The antibody Fv studied here covers a tyrosine-rich surface of strands and loops on an SH3b domain-containing protein from Sorangium cellulosum. All structures and binding effects described are computed, and none is measured in a laboratory.

Target sequence: MTNGAINAACADSLTLRSSPGGATIGTMYTGPYNGISKFYVASTDKNGWSYGYSYSLGSWGYAMAYYLTTSYGESGTPGQIGYNYACYRSDGTGRGGGIG

Starting design: VH: DVQLQESGPSLVKPSQTLSLTCSVTGDSIRADIWSWIRKFPGNRLEYMGYVDFNGDTYYNPSLKSRISITRDTSKNQYYLDLNSVTTEDTATYYCANVALQYWGQGTLVTVSA VL: DIVLTQSPATLSVTPGNSVSLSCRASQSVSVLLHWYQQKSHESPRLLIKYSSTRASGIPSRFSGSGSGTDFTLSINSVETEDFGMYFCQQNSPETRTFGGGTKLEIK

Backbone model:
């Protein structure tokens, strides 16, 4: 997770919340059909909640910083043959995949 | 306390480029994502697009070949260019943040020969 | 893309009565549906965000409900200042669309 930058939501699904640990606003999906869900991080609190903007949900909110990373890449168009993506969290765990 | 103000010509001839400026005060434009919206005669609203934190853009597909949204962070302004206008582009144009919470007052642009 | 269909197009009401405005999405938008009021010669004003949360400064006579595809804006005891246009709006990925609007007018 990097403050002041566009991060990837590096999880198959990551919940956007109205407050740290609070009510669900929506879910960000990352995978071969949705591509990488992007989340601009404005700030992150001491408990690991990042406040930011979800591009897929069109909404500000809170997401768990653990799943947010600037270590990501993609090639091709999500949902089409030839698409590939990868992202890596700070502990080296990650997601990746593609179509075709 | 964020305020937005549209400026630009009120009359544009067909085939010309419609160019508008949104001036933002009360916060840095680097702190949000900034949008253009228009309202046609008959009260239909159309979201036109945005410019994000990196200066990357999203454009409504119906406008993609004609629209350009840019920003100048040193002037705290962002801009709309709409090319090859026709009378169907006559509308009130608004600037707003991407959450559509803060809106400018709107500026009527008439496209007429 | 997602189409938002608002009904009715025009709603005539006597002040003091209550009304409900409908917005239907062509596919699910979860709770990511917002309501705007626009009076003559004014900019749109956010009323309800995320289907049911009143924006700051909005009177309690305004309320919203729904999820998925069917959404309702309710106005209890309509006041004369409430007449104008009402739009629903959704923020699906890379697309933002507005409904066609409901005009609330005096009966």

Numbering runs sequentially along each chain, not by an antibody scheme. Residues marked heavy or light are the binder's, and all others are the target's. The starting design is the first working design.

## Trial 1: Heavy 33 and 54, light 31

With heavy I33V/N54I and light V31T, the binder likely ranks below the working design. Heavy Ile33 in CDR-H1 ordinarily rests against Tyr53 and Tyr55, while heavy Asn54 and light Val31 only graze Ile6 and Ile25, respectively. The variant cannot be placed reliably, so the cause is unclear, and it is dropped.

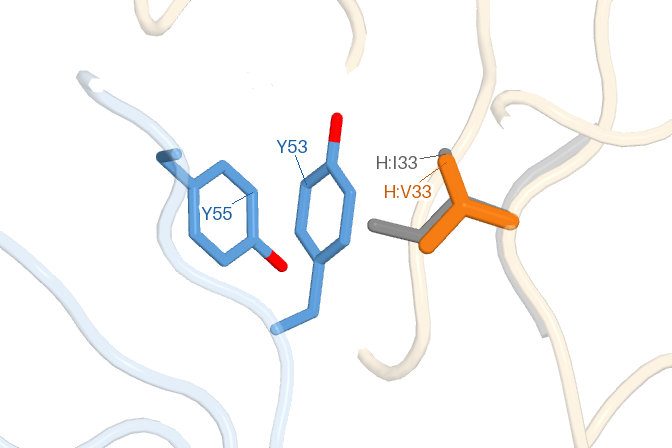
Heavy I33V overlaid on the earlier pose near Tyr53 and Tyr55, with the old side chain gray, the new one orange and target residues blue. Here and below, any dashes link polar atoms that lie close in one sampled model; only those that persist from model to model count as bonds in the text.

## Trial 2: Heavy 54, light 30

Heavy N54I with light S30Q yields a binder predicted to grip the target more firmly. Heavy Ile54 in CDR-H2 makes a hydrophobic contact with Ile6, and light Gln30 in CDR-L1 lies against Tyr29, whereas serine only brushed Ile25. The pose shifts: heavy Asp32 gains a hydrogen bond to Tyr53 and the heavy Ala31 backbone one to Trp60, while light Tyr50 leaves Ile25 and Ser59. Either mutation could be responsible, and both are kept.

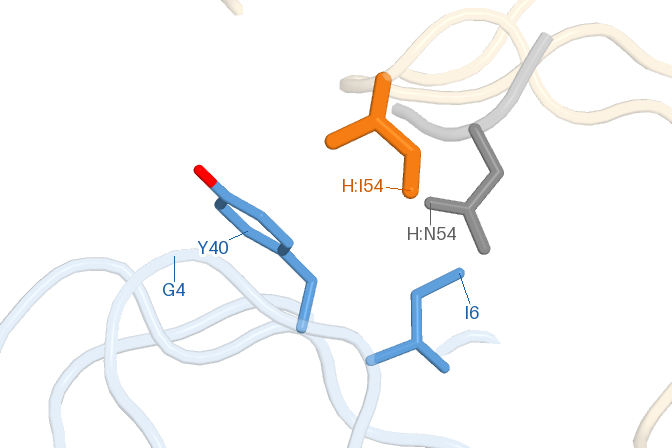
Heavy N54I beside Gly4, Ile6 and Tyr40.

## Trial 3: Heavy 31 and 33, light 91

Against the target, the heavy A31E/I33M and light N91M variant is predicted to perform far worse than the working design. No dependable pose emerges. Methionine cannot reproduce the side-chain hydrogen bond from light Asn91 to the Ser56 backbone, though the larger heavy-chain residues might also crowd Tyr53, Tyr55 and Trp60. None is retained.

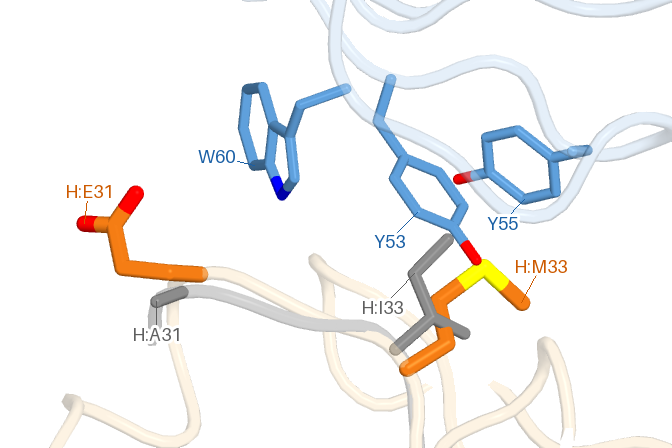
Heavy I33M/A31E with Tyr53, Tyr55 and Trp60.

## Trial 4: Light 91

Predicted affinity for the light N91S variant rises sharply. Serine at this CDR-L3 position bonds to the Ser56 backbone just as asparagine does, so the contacts do not explain the gain. A shorter polar group may simply fit more comfortably. The mutation joins the working design.

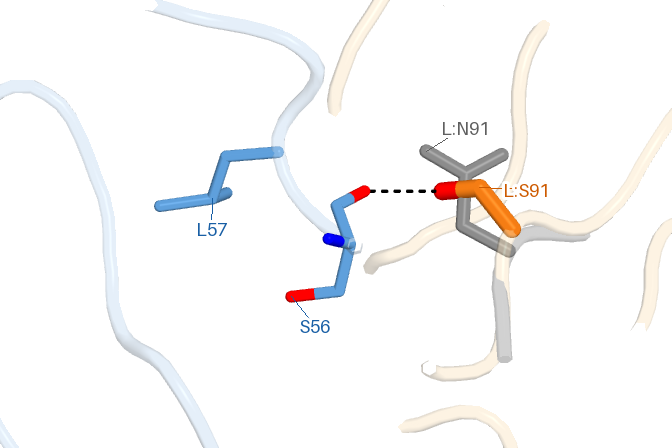
Light N91S beside Ser56 and Leu57.

## Trial 5: Heavy 50, light 93

In the heavy Y50Q and light P93T variant, the modelled association is much weaker than in the working design. The changes remove an aromatic ring that lies on Tyr55 and a proline that meets Asn34, Ile36 and Ser37. Either loss could matter, but the new pose is too uncertain to tell, and both mutations are discarded.

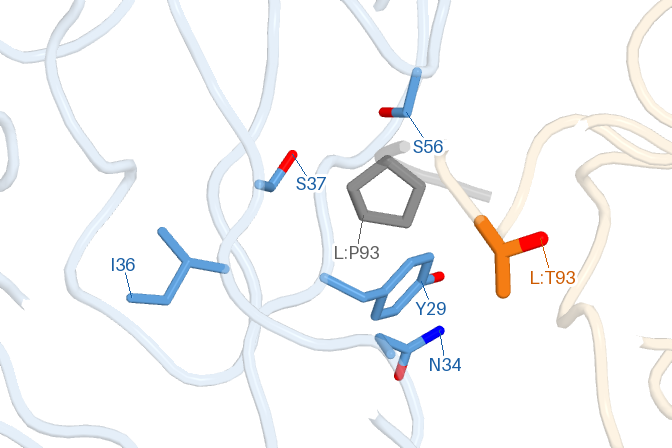
Light P93T overlaid on the earlier pose near Tyr29, Asn34, Ile36, Ser37 and Ser56.

## Trial 6: Heavy 33

For the heavy I33V variant, we would expect weaker binding than the working design's. Valine still contacts Tyr53 and Tyr55 but, being one carbon smaller, may fill the space less well in this background. Isoleucine stays.

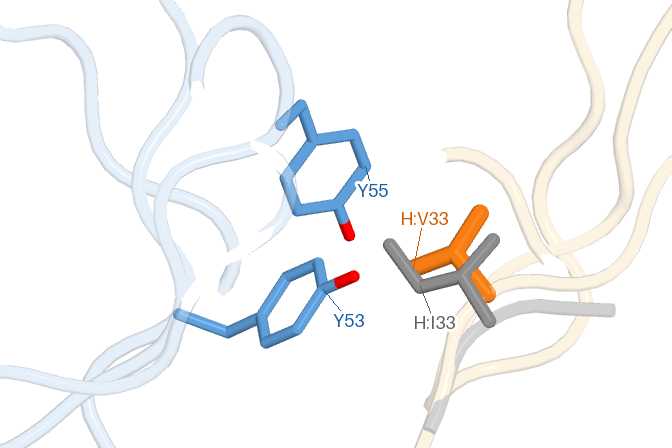
Heavy I33V against Tyr53 and Tyr55.

## Trial 7: Heavy 33, light 30

With heavy I33A and light Q30G, the binder likely ranks far below the working design, and its placement becomes uncertain. Alanine offers little surface to Tyr53 and Tyr55. Glycine removes the side chain of light Gln30, which lies on Tyr29 and now also hydrogen-bonds to Asn34. Neither truncation is kept.

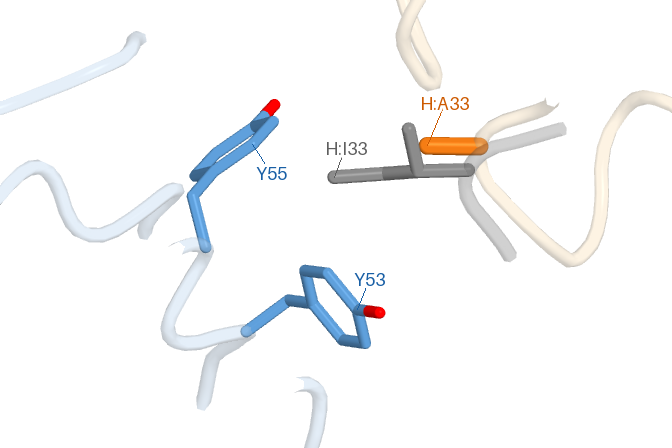
Heavy I33A beside Tyr53 and Tyr55.

## Trial 8: Heavy 52, light 50

Heavy D52S with light Y50D yields a binder expected to hold the target far less firmly. Heavy Asp52 normally hydrogen-bonds to Tyr55, and light Tyr50 in CDR-L2 covers Leu57 and bonds to its backbone. The shorter replacements may fail to reach these partners, although no trustworthy pose is available to show it. Both are dropped.

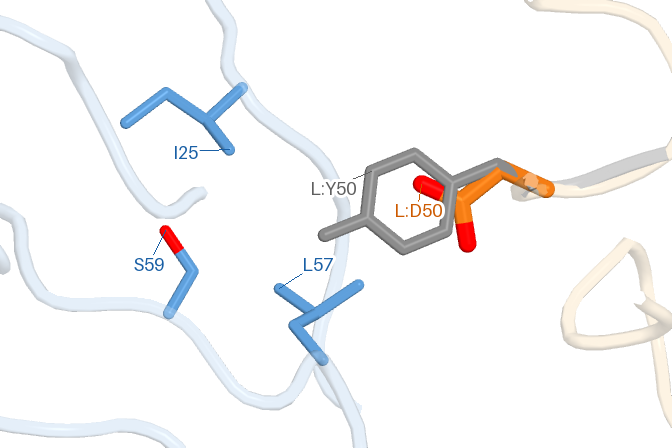
Light Y50D overlaid on the earlier pose near Ile25, Leu57 and Ser59.

## Trial 9: Heavy 56, light 32

Against the target, the heavy D56R and light L32M variant is predicted to fare much worse. Heavy Asp56 only skims Ile6, as light Leu32 does Thr27, Ser56 and Leu57. These faint contacts do not explain the decline, and the variant, which reverses a charge and has no reliable pose, is set aside.

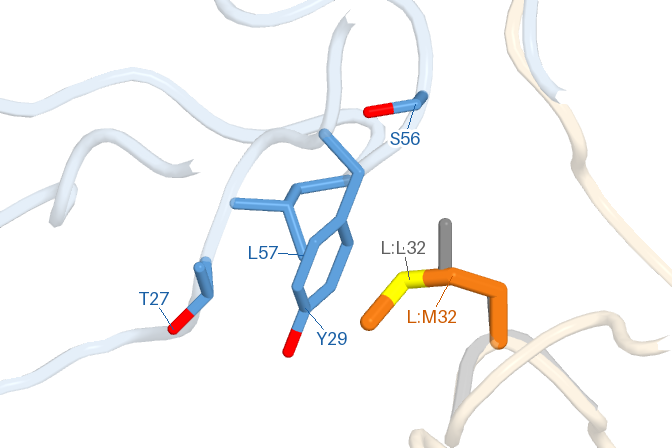
Light L32M overlaid on the earlier pose near Thr27, Tyr29, Ser56 and Leu57.

## Trial 10: Heavy 31 and 33, light 93

Predicted affinity for the heavy A31N/I33V and light P93Q variant goes up greatly. Light Gln93 exchanges proline's contacts with Ile36 and Ser37 for packing on Pro78, stays against Asn34, and hydrogen-bonds to the backbones of Tyr33 and Pro78. Heavy Val33 keeps both tyrosine partners, while heavy position 31 loses its backbone bond to Trp60. Elsewhere, heavy Tyr50 bonds to Lys38, light Gln27 meets Tyr33, and light Leu32 settles on Leu57.

Since valine alone was unfavorable, the glutamine's long polar reach is a plausible source of the gain, but it is not tested separately. All three mutations are carried forward.

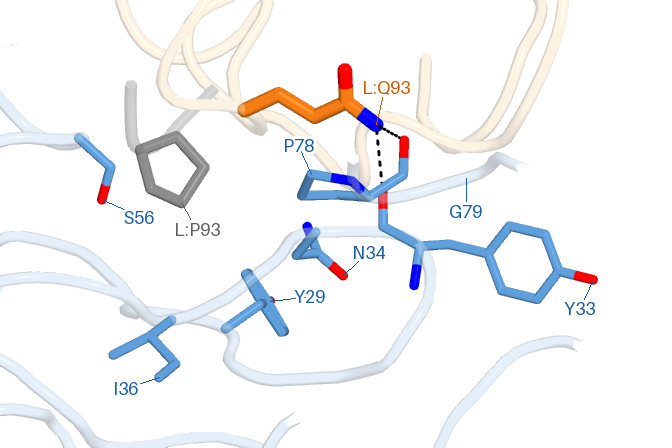
Light P93Q among Tyr29, Tyr33, Asn34, Ile36, Ser56, Pro78 and Gly79.

## Trial 11: Heavy 54, light 32

In the heavy I54K and light L32G variant, the computed interaction is weaker than in the working design. Lysine keeps the Ile6 contact and adds a hydrogen bond to the Gly4 backbone, and heavy Asn31 bonds through its backbone to Trp60. However, glycine gives up Leu57, and light Ser91 loses Ser56. These light-chain losses may outweigh the gains, and the pair is dropped.

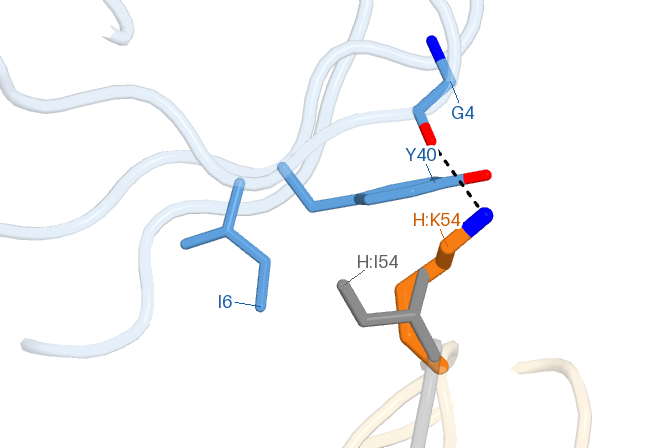
Heavy I54K beside Gly4, Ile6 and Tyr40.

## Trial 12: Heavy 52, light 30 and 50

For the heavy D52Y and light Q30L/Y50L variant, we would expect far weaker binding. The leucines cannot supply the side-chain hydrogen bonds to Asn34 and the Leu57 backbone, and tyrosine may be too bulky where heavy Asp52 fits against Ile6 and Tyr55. The pose is unresolved, and the working design stands.

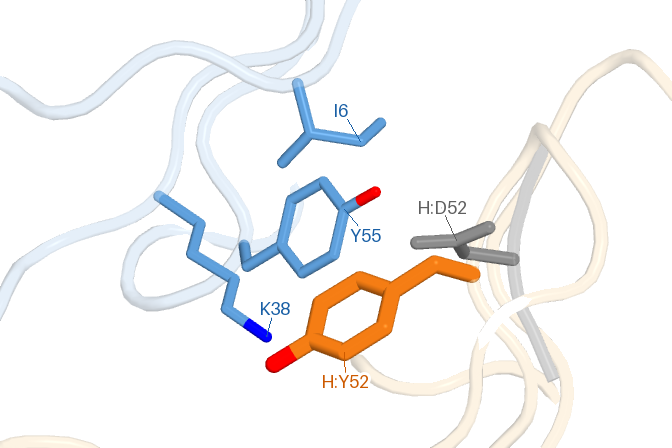
Heavy D52Y overlaid on the earlier pose near Ile6, Lys38 and Tyr55.

## Trial 13: Light 30

With light Q30G alone, the binder likely ranks far below the working design. Glycine scarcely reaches Tyr29 and makes no bond to Asn34. The backbone bond from light Ser92 to Asn34 and the packing of light Gln93 on Pro78 also disappear, suggesting that light Gln30 steadies neighboring CDR-L3 contacts. Glutamine is retained.

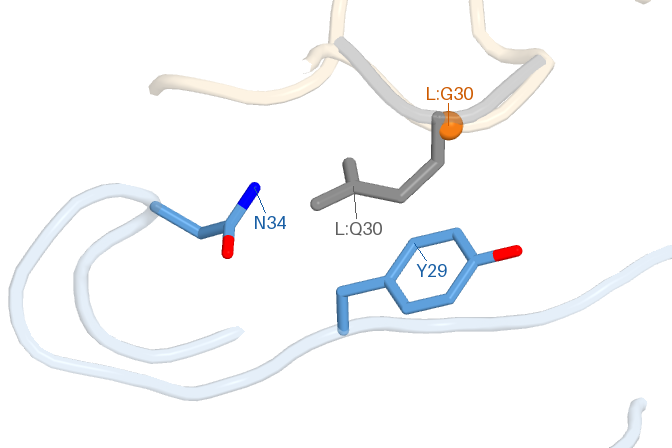
Light Q30G beside Tyr29 and Asn34.

## Trial 14: Heavy 52 and 53, light 50

Heavy D52F/F53Y with light Y50I yields a binder predicted to grip much less firmly. In a shifted pose, heavy Phe52 touches Tyr53 and Tyr55 but cannot form aspartate's hydrogen bond. Heavy Tyr53 makes no lasting contact, whereas phenylalanine nestled among Tyr40, Tyr53, Tyr55 and Trp60. Light Ile50 disengages too, and light-chain packing on Ser56, Leu57 and Pro78 is lost. The causes cannot be separated, and all three mutations are discarded.

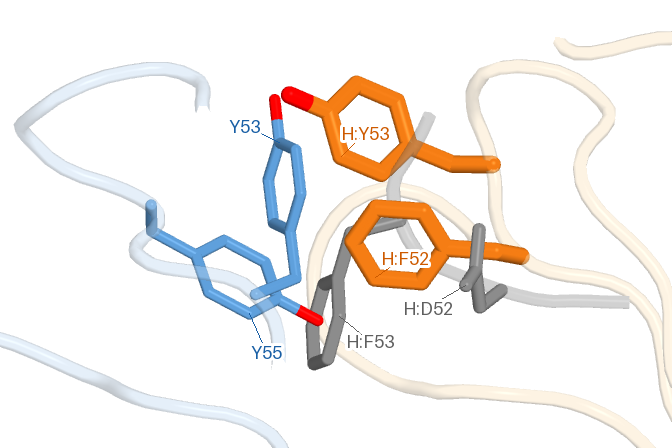
Heavy F53Y/D52F near target Tyr53 and Tyr55, with the old binder overlaid on the new pose.

## Trial 15: Heavy 50, light 91

Against the target, the heavy Y50V and light S91T variant is predicted to perform far worse, with no credible pose. Valine lacks both the ring that covers Tyr55 and the hydroxyl that bonds to Lys38. Threonine keeps a hydroxyl, but its extra methyl might crowd Ser56. Neither is adopted.

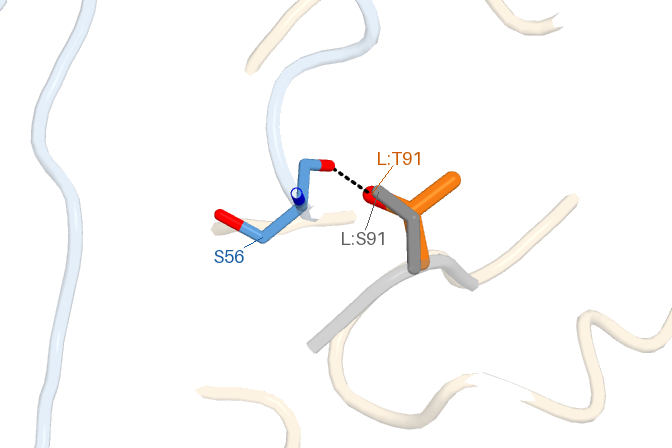
Light S91T beside Ser56.

## Trial 16: Heavy 50 and 54

Predicted affinity for the heavy Y50N/I54V variant falls steeply. Heavy Asn50 holds neither Lys38 nor Tyr55, and heavy Val54 only brushes Ile6. The binder shifts, gaining a bond from light Tyr50 to Ser59 but losing that from heavy Asp32 to Tyr53, along with the packing of heavy Val33 on Tyr55 and heavy Ala99 on Gly58. Both replacements may be too short, and they are dropped.

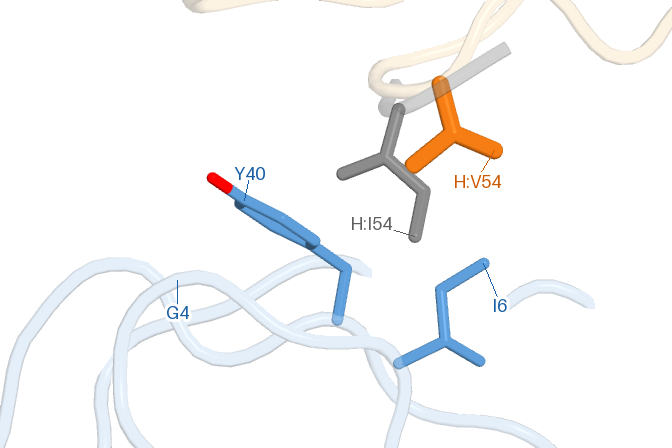
Heavy I54V beside Gly4, Ile6 and Tyr40.

## The resulting design

The best design comes from trial 10 and carries heavy A31N/I33V/N54I and light S30Q/N91S/P93Q. It is predicted to bind far better than the starting design, and its interface is modelled with confidence.

Final design: VH: DVQLQESGPSLVKPSQTLSLTCSVTGDSIRNDVWSWIRKFPGNRLEYMGYVDFIGDTYYNPSLKSRISITRDTSKNQYYLDLNSVTTEDTATYYCANVALQYWGQGTLVTVSA VL: DIVLTQSPATLSVTPGNSVSLSCRASQSVQVLLHWYQQKSHESPRLLIKYSSTRASGIPSRFSGSGSGTDFTLSINSVETEDFGMYFCQQSSQETRTFGGGTKLEIK

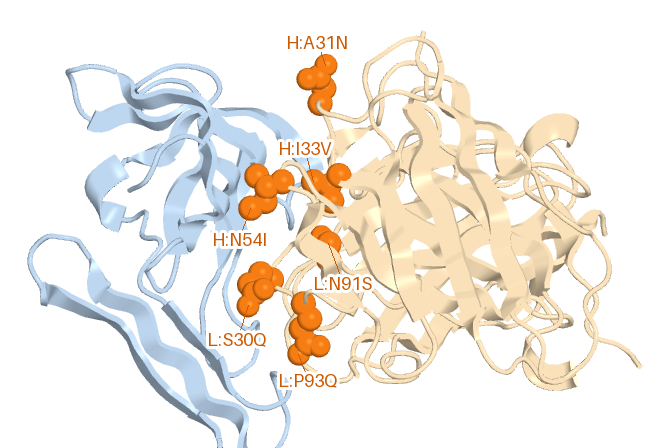
The final complex, with the target pale blue, the binder pale orange and side chains that differ from the start as orange spheres.

On the heavy chain, the predictions favor hydrophobic packing around the target's Tyr53 and Tyr55, from phenylalanine at 53, tyrosine at 50 and a branched aliphatic residue at 33. Aspartates at heavy 32 and 52 hydrogen-bond to those tyrosines, and a long side chain at heavy 54 covers Ile6.

On the light chain, they favor glutamines at 30 and 93 to reach Tyr29, Tyr33, Asn34 and Pro78, a small serine at 91 against the Ser56 backbone, and leucine at 32 with tyrosine at 50 over Leu57. Light Glu94 adds a salt bridge to Lys38, though it is never varied.

The predictions disfavor removing the light Gln30 side chain. They also argue against replacing heavy Tyr50, heavy Asp52, light Leu32 or light Tyr50, although those positions change only alongside others, which makes the evidence less direct.